The target is a putative restriction endonuclease domain-containing protein from Actinomycetes: MSAVSTAKSPDVLGLPRGRPLTAADLERMPDDGHRYELIDGTLIVTPAPRIRHQDVVGGVHLALRAAVPSHLKVLLAPTDVVLADDTVLQPDLLVAPRDAFTERNLPTAPLLAVEILSPSTRSIDLILKRDRLARAGCRHYWVVDPDVPEVQAWTLDGDAYRETGHATGDDTLALEEPFAVTLTPSALLDD

The starting minibinder is: GLTLAEVVQKMLAWMKAKGLHPTLIIQYMEGNRIRVKDQNDNSTDESQKELQRLADELEKDFQ

A model of the two together, with the target as the first chain:
Amino acid sequence: MSAVSTAKSPDVLGLPRGRPLTAADLERMPDDGHRYELIDGTLIVTPAPRIRHQDVVGGVHLALRAAVPSHLKVLLAPTDVVLADDTVLQPDLLVAPRDAFTERNLPTAPLLAVEILSPSTRSIDLILKRDRLARAGCRHYWVVDPDVPEVQAWTLDGDAYRETGHATGDDTLALEEPFAVTLTPSALLDD
Amino acid sequence: GLTLAEVVQKMLAWMKAKGLHPTLIIQYMEGNRIRVKDQNDNSTDESQKELQRLADELEKDFQ
């Protein structure tokens, strides 16, 4: 027995079953603190992040902003990356040329996308999003696992990602692309 | 029935009332299906099965 009411709002249109979801469907979702993403017609709804996640976002942001060349922009979620009618992502951080943005979004693959893992999103970030970003031409993809802590970095080589960096704990990772950045996973936690 | 947005909001509200903060996955392939992944590190296989049973019940109301 469901506890959920079957009544619906008079102003909300029903969505067709059996078709891919689109950005228009995403626009009907509320602004309620959840992250709503669309990957090849699949809607992903993620909760507000843990404090540890936010610490890592801050640490990566500082590292990127300290090193970013002037022609590139570093942004934080929520920032819509619109890759197709059925694919809209909000990476935790992104880097892209300043002239690639509209006033509202990034309508092309970023140069770098960064995702901070949680247990509920691990396979999404490591498989689904990584594959989709590779297909879109996103040159560089980083994933940070705050619980290890660990940084993994990939760079597009042809049509697939090749791992170009990996560090855990207090080890230092020196990356040269998309520009020179040094990361120490444990330092990102702001303990 | 309920719209997709109404299903998502009811699921999120119910889970929040139980102190859970799941990731929801609404898959297109054979109709819209809700999959649930608990954010907490201490989730178990049995906890995930219970969450998925709730999602299945809400999907019936989605029609």

All structures and outcomes here come from computational prediction, not from measurement.

Is predicted binding worse or better with the binder mutations Leu24Gly and Asn32Leu? Worse, so the starting design remains the reference, the best so far. Leu24, in the first strand, pairs backbones with target Val45 and rests against it, while Asn32 has no steady contact. The mutant cannot be placed reliably, perhaps because glycine loosens that strand.

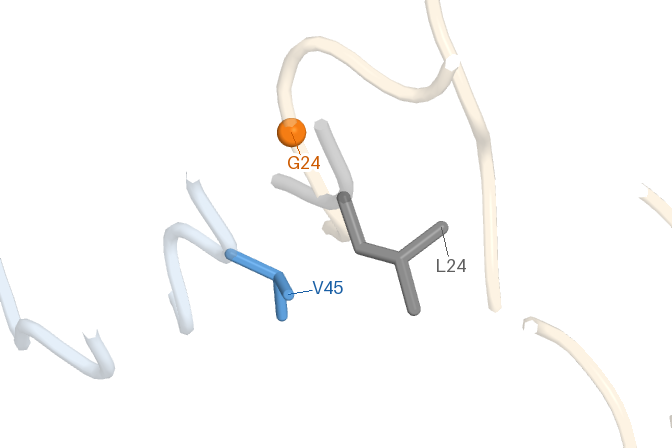
Leu24Gly beside target Val45, with the old side chain gray, the new residue orange and the target blue. Throughout, dashed lines are the polar contacts of just the one model drawn; the discussion ignores those that don't recur across predictions.

Would Glu6Tyr with Leu24Arg disrupt binding? Yes, predicted binding suffers, and the reference stays. Glu6, in the first helix, has no lasting target contact to lose. No dependable pose emerges; charged arginine may be a poor partner for the target's hydrophobic Val45.

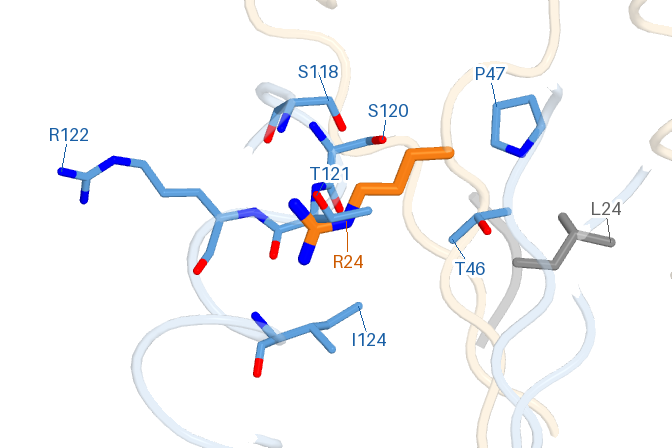
Leu24Arg overlaid on the earlier pose, near target Thr46, Pro47 and Ser120.

Where does the Leu4Ala, Gln9Trp mutant land relative to the reference? Below it in predicted binding. From the helix, Leu4 touches target Leu21 and Met29, while Gln9 meets target Pro30 and hydrogen-bonds to Asp32 and Tyr36. The mutant's placement is uncertain, but either lost packing or lost hydrogen bonds could be responsible.

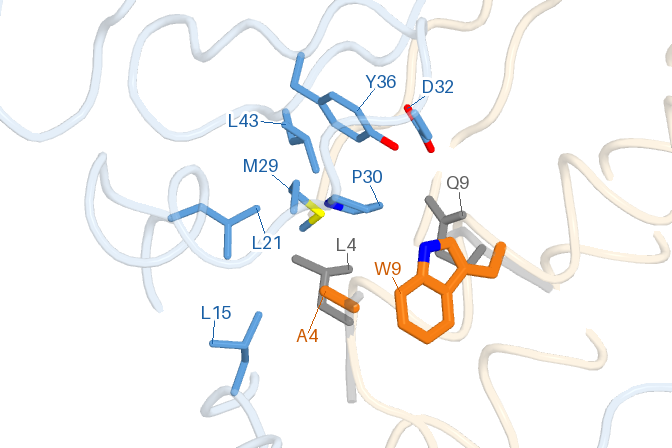
Leu4Ala and Gln9Trp overlaid on the earlier pose, near target Leu21, Met29, Asp32 and Tyr36.

Briefly: Pro22Leu with Asp41Pro, and binding? The pair improves it in the prediction, giving a new reference. Loop position 22 still only grazes target Val45 and Pro47, and binder Thr23 loses target Thr46. However, Pro41 settles against target Pro119, which aspartate hardly reaches, so nonpolar contact between the rings may contribute.

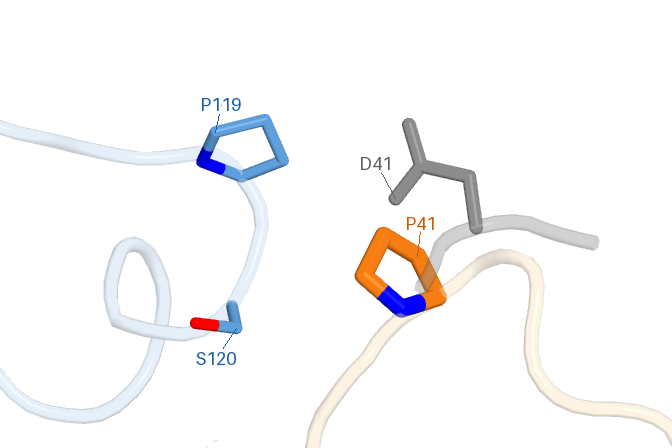
Asp41Pro near target Pro119 and Ser120, with the old binder overlaid on the new pose.

Do Val8Trp and Thr23Trp leave the target bound more firmly than the reference does? No, far less firmly, by prediction. In the reference, Val8 touches target Met29 and Thr23 hydrogen-bonds to target Ser120. The mutant finds no convincing pose, suggesting that one or both sites cannot accommodate tryptophan.

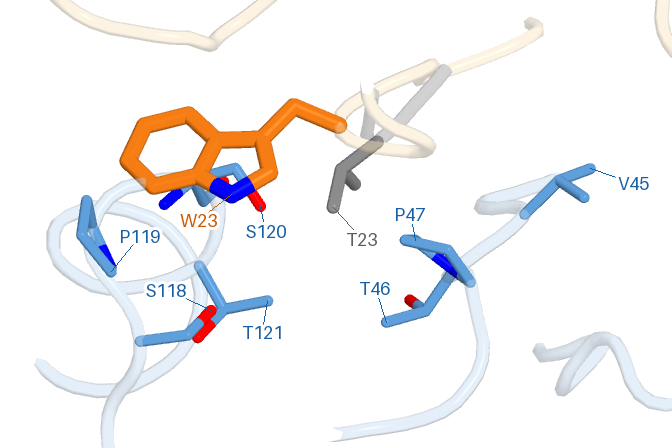
Thr23Trp overlaid on the earlier pose, near target Thr46, Pro47 and Ser120.

Is modelled binding worse or better with Thr23Phe and Met29Ala? Worse. Phe23 spreads across target Ile44, Thr46, Pro47, Ser120, Thr121 and Ile124 but gives up the Ser120 hydrogen bond. Shortening binder Met29 largely removes its contact with target Leu15. These losses may outweigh the gains, even with binder His21 and Leu22 now meeting target Pro47 and His34.

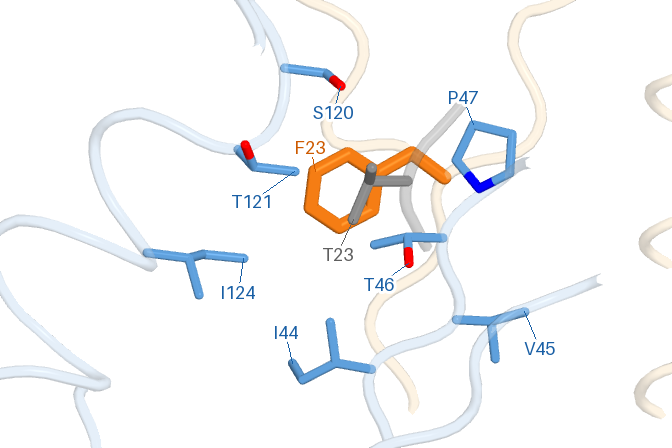
Thr23Phe among target Ile44, Thr46, Ser120 and Ile124.

Would Ile26Val with Tyr28Ile disrupt binding? No, predicted binding is greatly enhanced, and this becomes the reference. Both strand positions keep their backbone bonds, 26 to target Leu43 and 28 to target Gly18, and Ile28 lies against target Arg19 and Leu21 as tyrosine does. Binder Gln39 gains contact with target Ser120. Smaller branched side chains may fit better, though such similar contacts hardly explain the size of the gain.

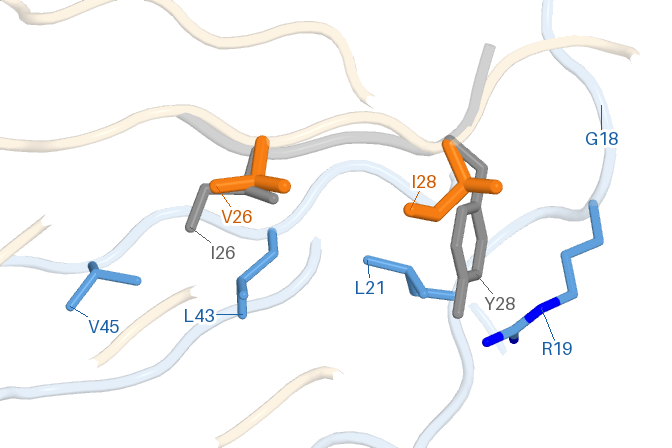
Ile26Val and Tyr28Ile near target Gly18, Arg19, Leu21 and Leu43.

Where does the Val26Ile, Gln39Lys mutant land? On par in predicted binding, so the reference stays. Ile26 holds target Leu43 just as valine does. Lys39 loses glutamine's hydrogen bond to target Ser123 and only brushes Ser120, suggesting that these loop contacts are dispensable.

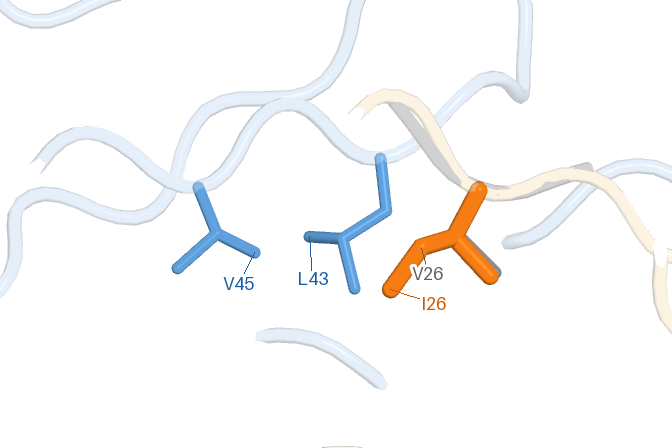
Val26Ile beside target Leu43 and Val45.

In short: Val26Ile with Gln39Ile, and binding? No appreciable predicted effect, and neither is kept. The pairing with target Leu43 again survives while the Ser123 bond goes. Restoring Ile26 twice without evident cost hints that Tyr28Ile matters more in the earlier gain, although no mutant isolates it.

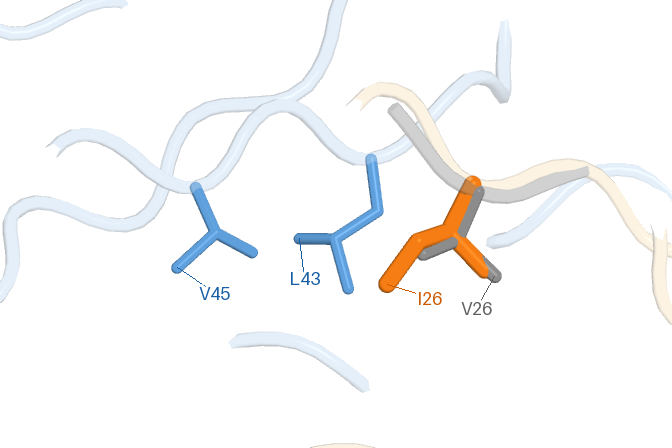
Val26Ile with target Leu43 and Val45.

Is the target held more firmly with Leu22Trp and Asn40Ser? Yes, more firmly in the prediction, and both are carried forward. Trp22 lies against target Pro119 and Ser120, where leucine only skims the surface, and binder Thr23 regains target Thr46. The added packing may help, though position 40, with no steady contact before or after, could affect the loop's shape.

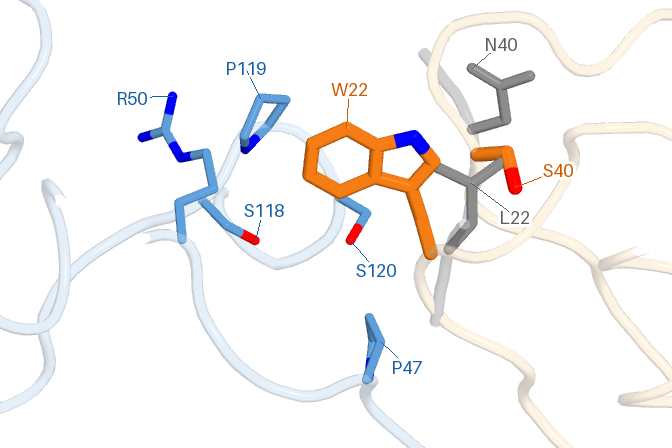
Leu22Trp and Asn40Ser with target Pro47, Pro119 and Ser120.

Is computed binding worse or better with Ile28Asn and Met29Trp? Far worse. In the reference, Ile28 pairs backbones with target Gly18 and touches Leu21, while binder Met29 rests on target Leu15 and Arg17. The mutant has no trustworthy pose. Polar asparagine probably suits that hydrophobic contact poorly, and tryptophan may crowd its neighbours.

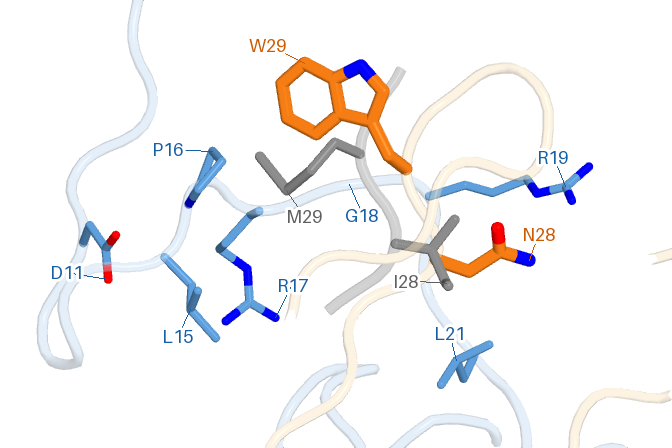
Ile28Asn and Met29Trp near target Leu15, Arg17, Gly18 and Leu21.

Would Trp22Gly with Glu30Pro disrupt binding? No, it enhances predicted binding and sets a new reference. Gly22 gives up tryptophan's packing, while Pro30, lacking a backbone amide hydrogen, trades glutamate's backbone bond with target Pro16 for contact with Gly18. Binder Thr23 loses target Thr46 but gains a backbone hydrogen bond to Ser120, and binder Met29 loses target Arg17. A suppler loop or a stiffer strand may outweigh those losses.

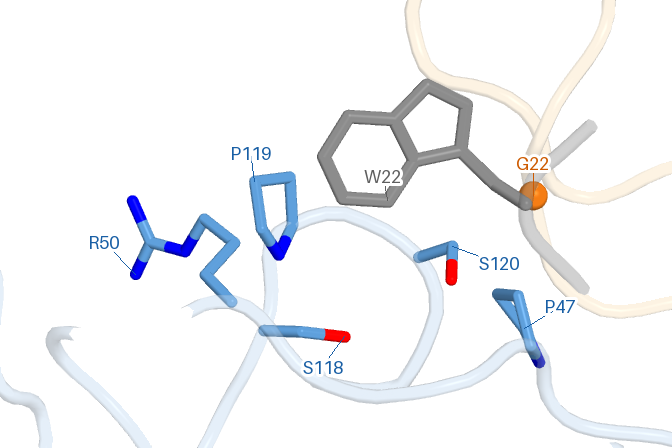
Trp22Gly near target Pro47, Pro119 and Ser120.

Where does the Leu24Gly, Ile25Met mutant land relative to the reference? Far below it in predicted binding. Gly24 loses the backbone pairing with target Val45. Met25 keeps target Ile44 but exchanges Leu13 for Thr46 and Ile124, binder Gln27 lets go of target Thr42, and the helix contacts shift. Together, the mutations appear to unseat the strand.

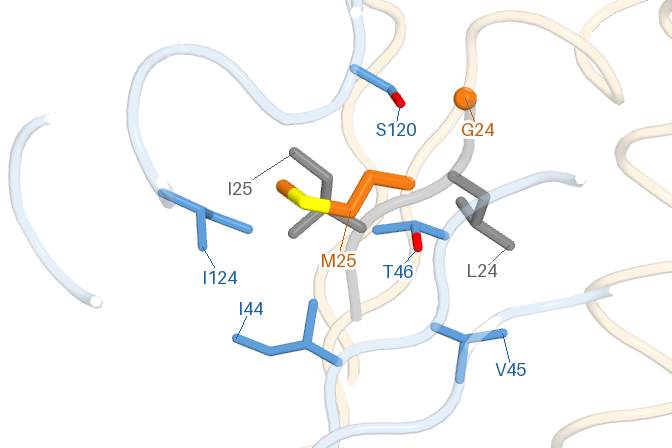
Leu24Gly and Ile25Met near target Ile44, Val45 and Thr46, with the old binder overlaid on the new pose.

Briefly: Thr23Val with Ile25Val, and binding? Essentially no computed effect, so the reference stands. Val23 loses the hydroxyl's bond to target Ser120 but keeps the backbone one and adds contact with Thr46, Thr121 and Ile124. Val25 retains target Ile44 but loses Leu13, while binder Gln9 gains hydrogen bonds to target Asp32 and Tyr36. Gains and losses plausibly cancel.

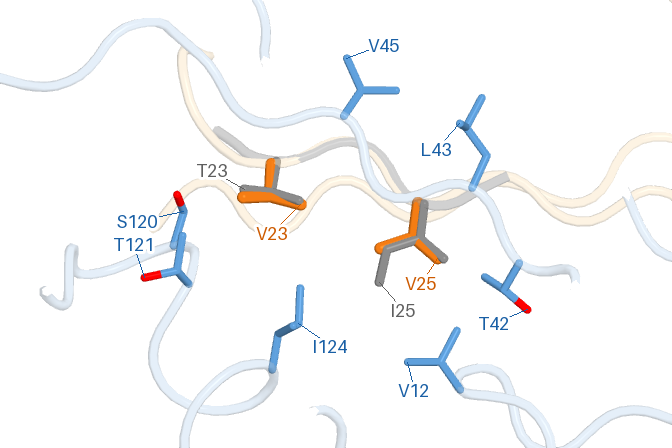
Thr23Val and Ile25Val near target Val45, Ser120, Thr121 and Ile124.

Do Gln39Leu and Pro41Glu leave the target bound more firmly? No, about as firmly by prediction, and neither is kept. Leu39 swaps the hydrogen bond to target Ser123 for contact with Ile124, and binder Ile25 loses target Ile44. Glu41 still meets target Pro119, so that contact does not seem to require proline.

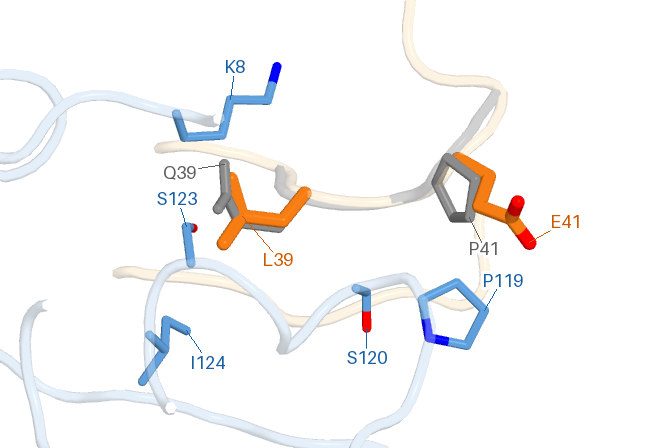
Gln39Leu and Pro41Glu near target Pro119, Ser120, Ser123 and Ile124.

The best design overall carries Pro22Gly, Ile26Val, Tyr28Ile, Glu30Pro, Asn40Ser and Asp41Pro. Its interface is confidently modelled, and its predicted binding is far better than the starting design's: GLTLAEVVQKMLAWMKAKGLHGTLIVQIMPGNRIRVKDQSPNSTDESQKELQRLADELEKDFQ

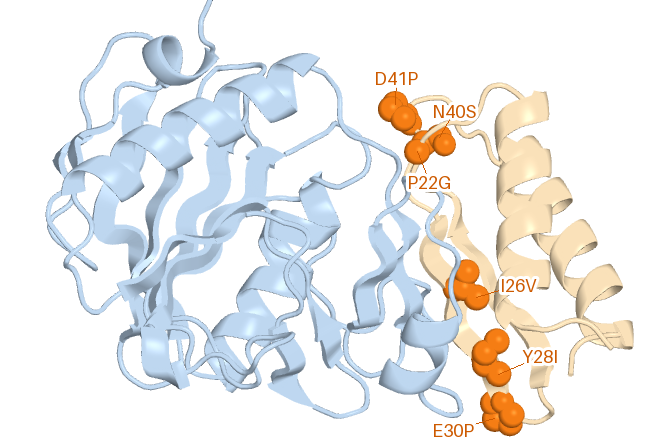
The final complex, with the target pale blue, the binder pale orange and side chains that differ from the start as orange spheres.

The predictions favor a binder strand that pairs with target Leu43 and Val45, with leucine at binder position 24, isoleucine or valine at 25 and 26, and isoleucine at 28 against target Arg19 and Leu21. The binder's helix adds nonpolar cover, Leu4 on target Leu21 and Met29 and Leu12 on target His34 and Val45. Near target Pro119 and Ser120, they favor a compact threonine or valine at binder position 23 and a side chain at 41 that reaches Pro119, while 39 tolerates variety. Binder Gly22 and Pro30 are favored together.

Judging from paired mutations, the binder changes to avoid are glycine or arginine at 24, large aromatics at 23, asparagine at 28 with tryptophan at 29, and alanine at 4 with tryptophan at 9.